Nanobody mutations at a ribosomal subunit interface protein

The target, a ribosomal subunit interface protein from Bacteriovoracales: MKCTITFRNLDHTEALDNKIKTKSEKLTKFLGPEATIKWVCWVEKKKQYAEAIVAHKSNSFIAKAESEDLYKTMDIVLDKISGQIEHAR

The starting nanobody, numbered sequentially like the target: EVQLVESGGGLVQAGGSLGLSCSASGLTVRRTLLGWYRQAPGKQREFVARIFDAEIIGYADTVKGRFTISRDNAKNTVYLQMNSLKPEDTAVYYCSSQDSYGERYWGQGTLVTVSS

Predicted starting complex, target first:
């Protein structure tokens, strides 16, 4: 799965990149290796936001969430996208 | 309330070009997953193109190289430029959006007829 990440006003570290890529791999069982995911992450008013756009062939999915912790926010986003994929199946 | 309004459909000769527009209200096209779908008589609605930003742009194989999706954030509008049109491109073209909650919205459609 191709994974790209954009940060607004957050530090970009190798450890953060690796964690996001690892979390994103859970979608591979639904979509296979040719899917793409784009993350956009930012902080606003002390909340950690994440949005993900997933594209695979003719299918596309998007979800956004926020919380106090970026990794928790990303788990919420991935859960929403997994639900969308299952409903489209 | 989200509203999507397509325009620009019409009759065109094979080999010709046509530009479609989709005006949006109740959403901001910046950072919205937008797309074009089409439905020919007696067929299922099919994907044509999608755009989210400069990195997420995609096309159906049947239109790659001939169609271009774009957007204008200031006008809150998404476009589909269709070149080298074929009779097989004849369909009702629908603008679509998908919000961050997974809800999908549709316009009323605009008819494109390509004659040989």
């Amino acid at each position: 799965m191709k994974c790209t990440i954009t940060f607004r006003n957050l530090d970009h570290t190798e450890a953060l990149d690796n964690k996001i890529k690892t979390k994103s791999e859970k979608l591979t069982k639904f979509l296979g290796p040719e899917a793409t995911i784009k993350w956009v992450c930012w902080v606003e008013k002390k909340k950690q936001y994440a949005e993900a756009i997933v594209a695979h062939k003719s299918n596309s999915f998007i979800a956004k969430a926020e919380s106090e912790d970026l990794y928790k926010t990303m788990d919420i986003v991935l859960d929403k996208i997994s639900g969308q994929i299952e409903h489209a199946r | 309330e989200v509203q999507l309004v397509e325009s620009g459909g019409g009759l065109v000769q094979a080999g010709g070009s046509l530009g479609l527009s989709c005006s949006a209200s109740g959403l901001t096209v910046r950072r919205t997953l937008l797309g074009w779908y089409r439905q020919a008589p007696g067929k299922q609605r099919e994907f044509v193109a999608r755009i989210f930003d400069a990195e997420i742009i995609g096309y159906a194989d049947t239109v790659k190289g001939r169609f271009t999706i774009s957007r204008d954030n200031a006008k809150n509008t998404v476009y589909l430029q269709m070149n080298s049109l074929k009779p097989e491109d004849t369909a009702v073209y629908y603008c679509s959006s998908q919000d961050s909650y997974g809800e999908r919205y549709w316009g009323q459609g605009t008819l494109v007829t390509v004659s040989s």

All structures and binding effects here are computed, not measured.

1. In CDR2, the binder's F52 rests against target I53. How would you describe the predicted impact of F52K on binding? Negative, most likely. The variant has no reliable modelled placement, but a charged lysine presumably suits isoleucine less well than a nonpolar ring does.

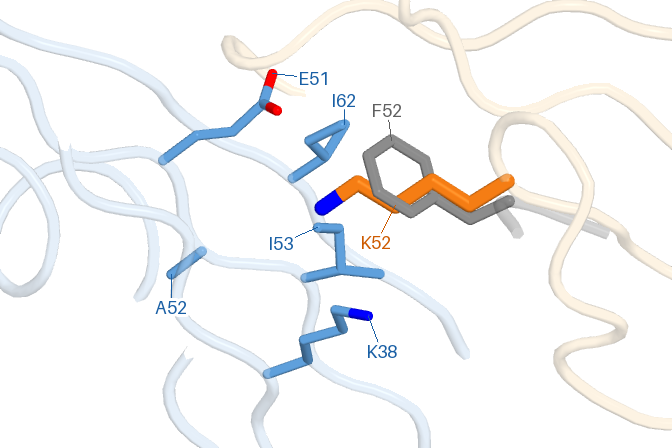
F52K overlaid on the parent pose near target K38, E51, I53 and I62, with the old side chain gray, the new one orange and target residues blue. Here and below, any dashes link polar atoms that lie close in one sampled model; the description keeps to bonds found in a majority of the models.

2. How does F52N, replacing that same ring beside target I53, change predicted affinity? It probably lowers it sharply. The model again finds no dependable pose. Asparagine is uncharged, so the difficulty here seems to extend beyond charge to losing the ring's broad nonpolar face.

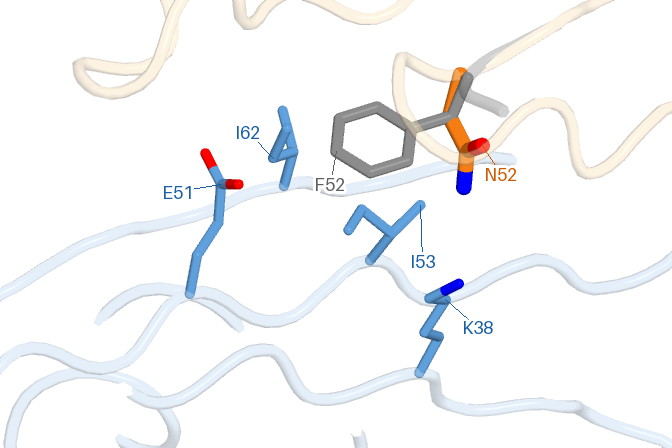
F52N overlaid on the parent pose near target K38, E51, I53 and I62.

3. The binder's R31, in CDR1, has no lasting target contact. Is R31F a predicted gain, loss or neutral change for binding? A gain, and it enters the parent sequence. F31 lies against target R8. Aromatic rings pair well with arginine, though removing a positive charge near R8 could also explain the benefit.

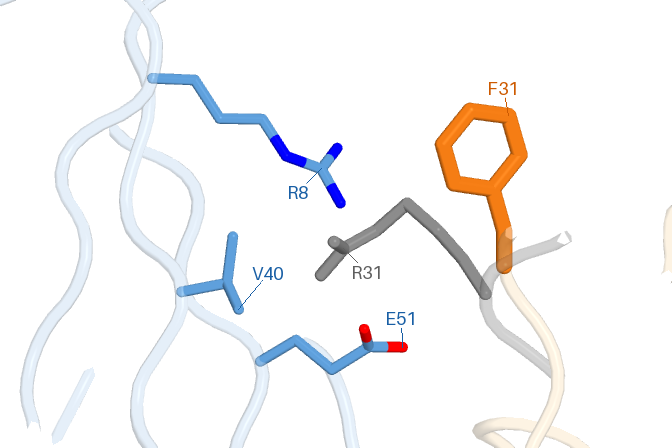
R31F with target R8, V40 and E51.

4. In CDR2, the binder's D53 touches target K38 and forms a salt bridge with it. How does D53Y look for predicted binding? Poor: it deteriorates. Tyrosine reaches K38 and V40, and binder F52 and E55 add contacts, but the salt bridge goes, as does the hydrogen bond from binder Q98 to the target S60 backbone. Extra packing apparently cannot repay those losses.

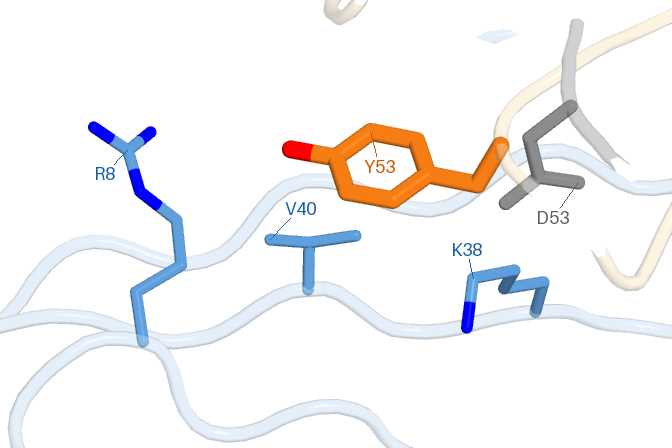
D53Y with target R8, K38 and V40.

5. The binder's D99, in CDR3, only grazes target I62. May I ask whether D99E is bad news for predicted binding? Neither good nor bad, so D99 stays. Glutamate also just brushes I62, plausibly leaving its extra length unused. A new contact between binder Y101 and target K64 brings no evident benefit.

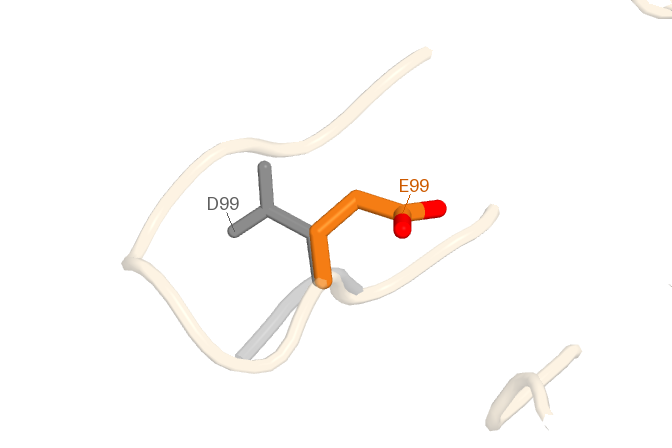
D99E, with no target residue close enough to be drawn.

6. In CDR1, the binder's L33 sits against target I53. What's the likely effect of L33S? A large predicted loss in binding. No trustworthy pose emerges. Small, polar serine probably cannot cover the hydrophobic surface that leucine does.

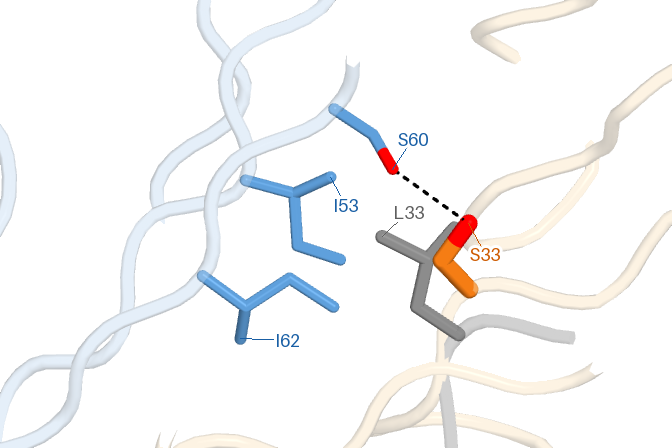
L33S with target I53, S60 and I62.

7. The binder's R104, in CDR3, makes only glancing contact with target S60. How would you describe the predicted impact of R104T on binding? Negative, most likely. Threonine has no persistent target contact, while binder F52 gains one with target I62 and binder S100 with target A63. These changes do not readily explain the decline.

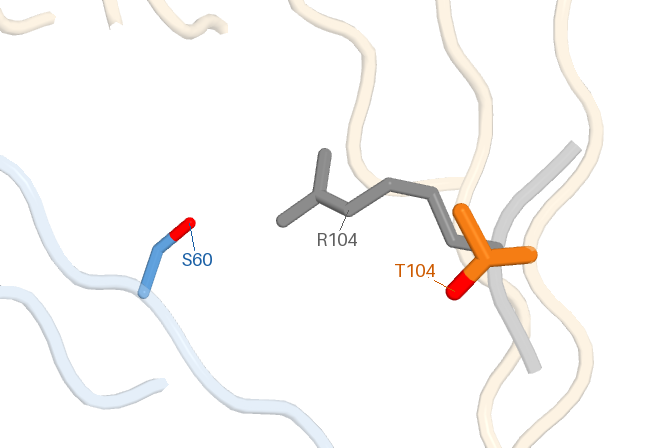
R104T with target S60.

8. In CDR3, the binder's S100 hydrogen-bonds to target E51 and touches K64. How does S100G change predicted affinity? It probably raises it, and G100 joins F31 in the parent sequence. Glycine gives up the E51 bond but makes a backbone-to-backbone hydrogen bond with K64, perhaps because it lets the loop approach the target strand more closely. Binder Y101 also settles against K64, and binder R50 gains a hydrogen bond to target S60. Binder Q98 loses a bond to S60 but keeps the one to its backbone.

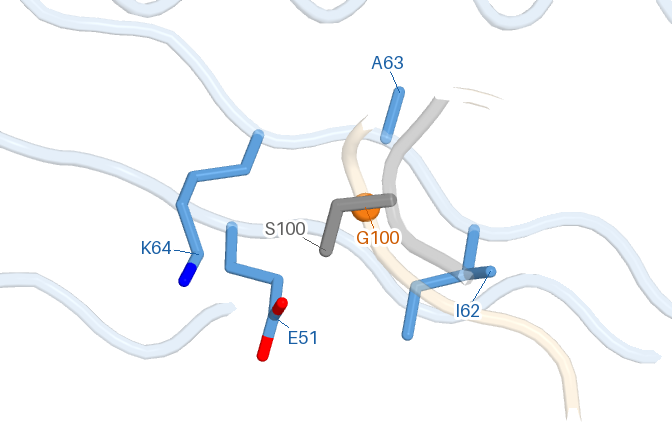
S100G with target E51, I62, A63 and K64.

9. The binder's Q98, in CDR3, hydrogen-bonds to the backbone of target S60. Is Q98F a predicted gain, loss or neutral change for binding? A large loss, with the binder's position left uncertain. Phenylalanine's side chain cannot supply that bond, and its bulk may also crowd the site.

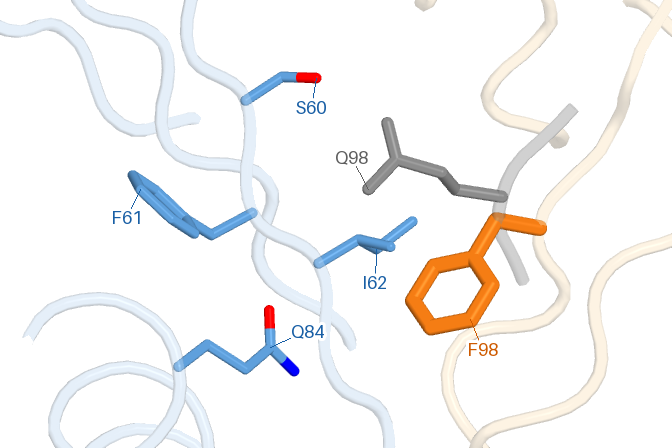
Q98F with target S60, F61, I62 and Q84.

10. The binder's L33 now touches both I53 and I62 of the target. How does L33A look for predicted binding? Very poor: it deteriorates greatly, and no credible pose remains. Alanine is nonpolar yet fares badly, as serine did, suggesting that the position needs enough bulk to reach the isoleucines.

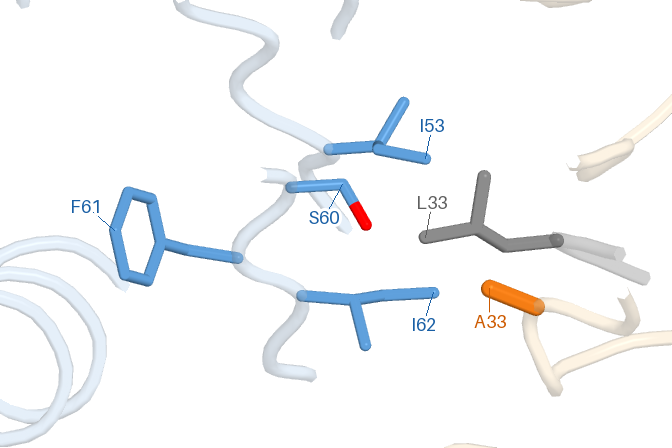
L33A with target I53, S60, F61 and I62.

11. The binder's T28 in CDR1 has no regular target contact, its I56 in CDR2 touches target T36, K38 and I53, and its D99 skims target I62. May I ask whether T28D/I56V/D99N is bad news for predicted binding? No, it's good news, and all three mutations pass into the parent sequence. D28 still has no regular partner, V56 keeps only K38, and N99 still skims I62. Binder L33 gains contact with target S60, and binder F52 with target I62. The hydrophobic center may fit more snugly, but no single mutation can be credited.

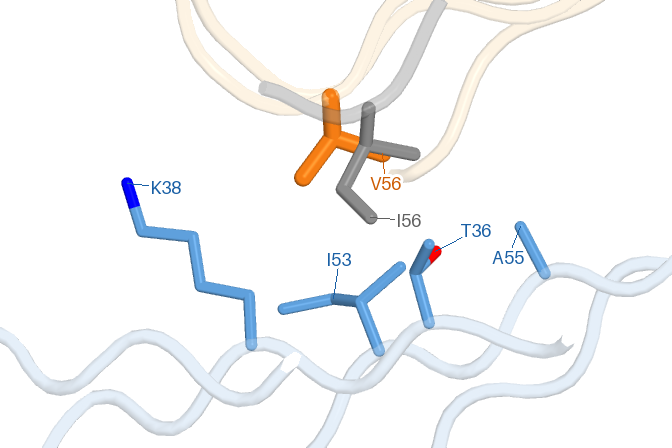
I56V with target T36, K38, I53 and A55.

12. In CDR2, the binder's R50 touches target A55 and hydrogen-bonds to S60 and the backbones of K57 and N59. Binder F52 covers target I53 and I62, and binder E55 forms a salt bridge with target K38. What's the likely effect of R50K/F52Y/E55R? A large predicted loss in binding, with no convincing pose. Lysine offers fewer hydrogen-bonding options than arginine, tyrosine brings a hydroxyl to a nonpolar patch, and R55 could repel K38. Any of these might be responsible.

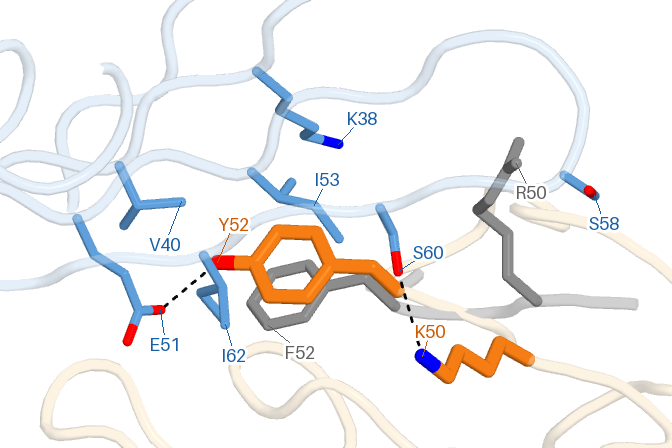
F52Y and R50K with target K38, E51, I53, S58, S60 and I62.

13. The binder's F31 meets target R8, its G58 in CDR2 has no sustained target contact, and its N99 brushes target I62. How would you describe the predicted impact of F31Y/G58S/N99D on binding? Negative, most likely. The new residues keep much the same contacts, but those around target S60 shift: binder L33 loses touch with it, binder R50 trades its hydrogen bond for simple contact, and binder Q98 gains a bond. This rearrangement may be the cost, though it cannot be traced to one mutation.

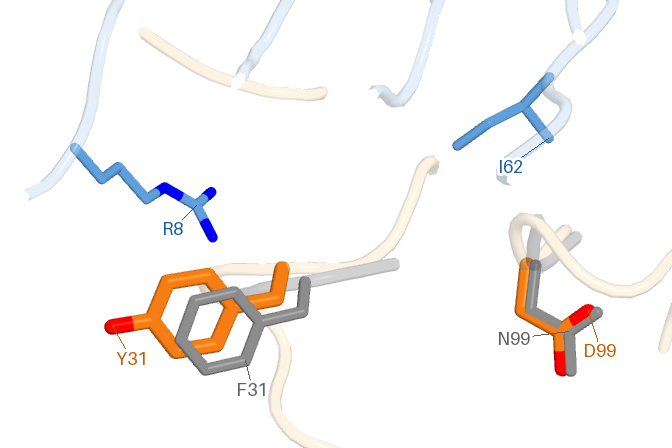
F31Y and N99D with target R8 and I62.

14. How does N99Q, at the binder position that only grazes target I62, change predicted affinity? It probably lowers it steeply, and the model cannot place the binder reliably. The contacts offer no explanation, and the similar lengthening in D99E was tolerated in an earlier parent sequence.

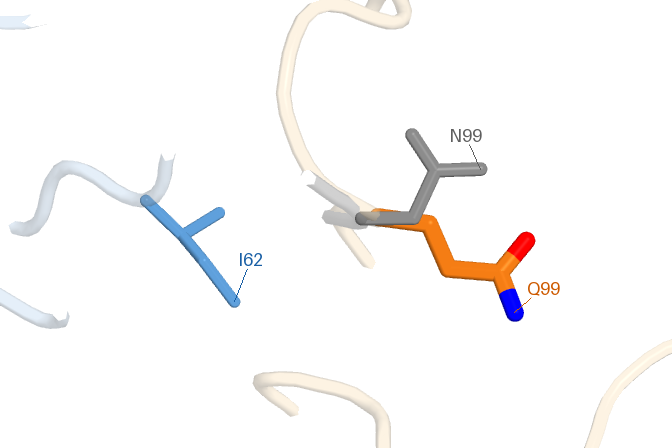
N99Q overlaid on the parent pose near target I62.

15. The binder's F31 leans on target R8. Is F31Q a predicted gain, loss or neutral change for binding? Neutral, so F31 is kept. Glutamine holds no consistent target contact, making the ring look dispensable here. The earlier gain from R31F may therefore owe more to removing arginine than to adding phenylalanine.

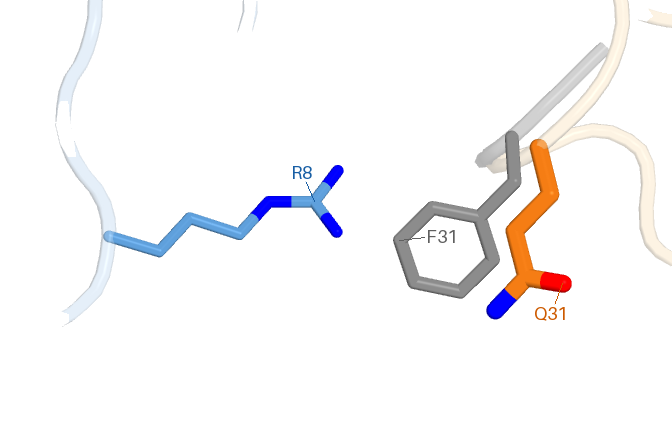
F31Q with target R8.

16. The binder's F52 lies across target I53 and I62. How does F52M look for predicted binding? Very poor: it deteriorates markedly. Methionine still reaches both isoleucines, but binder L33 loses contact with target I53 and S60, and binder R50 touches S60 without its hydrogen bond. Hydrophobicity alone seems insufficient, and the rigid ring may help hold its neighbors in place.

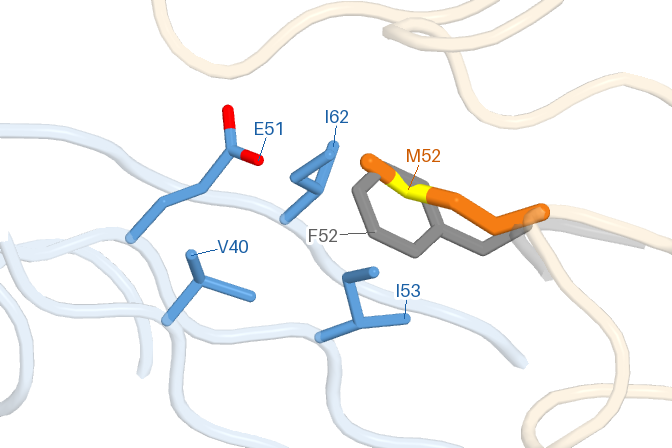
F52M with target V40, E51, I53 and I62.

The best overall is design 11, carrying T28D/R31F/I56V/D99N/S100G. It has a confidently modelled interface and is predicted to bind far better than the starting nanobody.

Its sequence: EVQLVESGGGLVQAGGSLGLSCSASGLDVRFTLLGWYRQAPGKQREFVARIFDAEVIGYADTVKGRFTISRDNAKNTVYLQMNSLKPEDTAVYYCSSQNGYGERYWGQGTLVTVSS

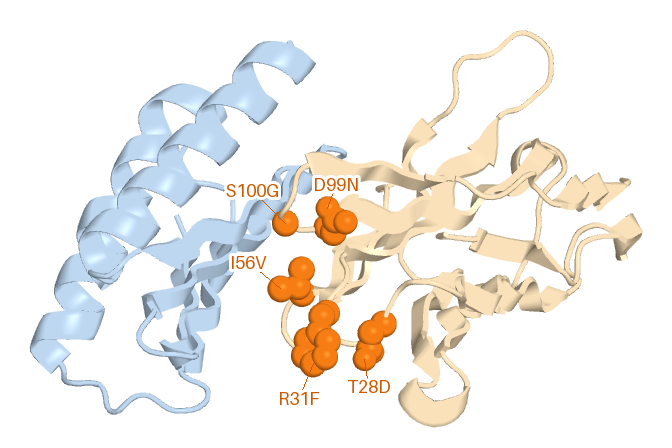
The final complex, with the target pale blue, the binder pale orange and side chains that differ from the start as orange spheres.

For this target, the predictions favor a hydrophobic center ringed by polar contacts. Target I53 and I62 are best covered by leucine at binder position 33 and phenylalanine at 52. Target K38 suits the acidic D53 and E55, with V56 alongside. The target stretch from K57 to S60 takes hydrogen bonds from binder R50 and Q98, while framework F47 rests against target S58. At target K64, the predictions favor glycine at binder position 100 for a backbone hydrogen bond, with Y101 touching and hydrogen-bonding to the lysine. Near target R8, either uncharged phenylalanine or glutamine serves at position 31.

The predictions argue against shrinking L33, replacing F52 even with methionine, putting aromatic rings in place of D53 or Q98, and returning arginine to position 31. They also disfavor N99Q and R104T, so a residue that scarcely meets the target is not necessarily free to change.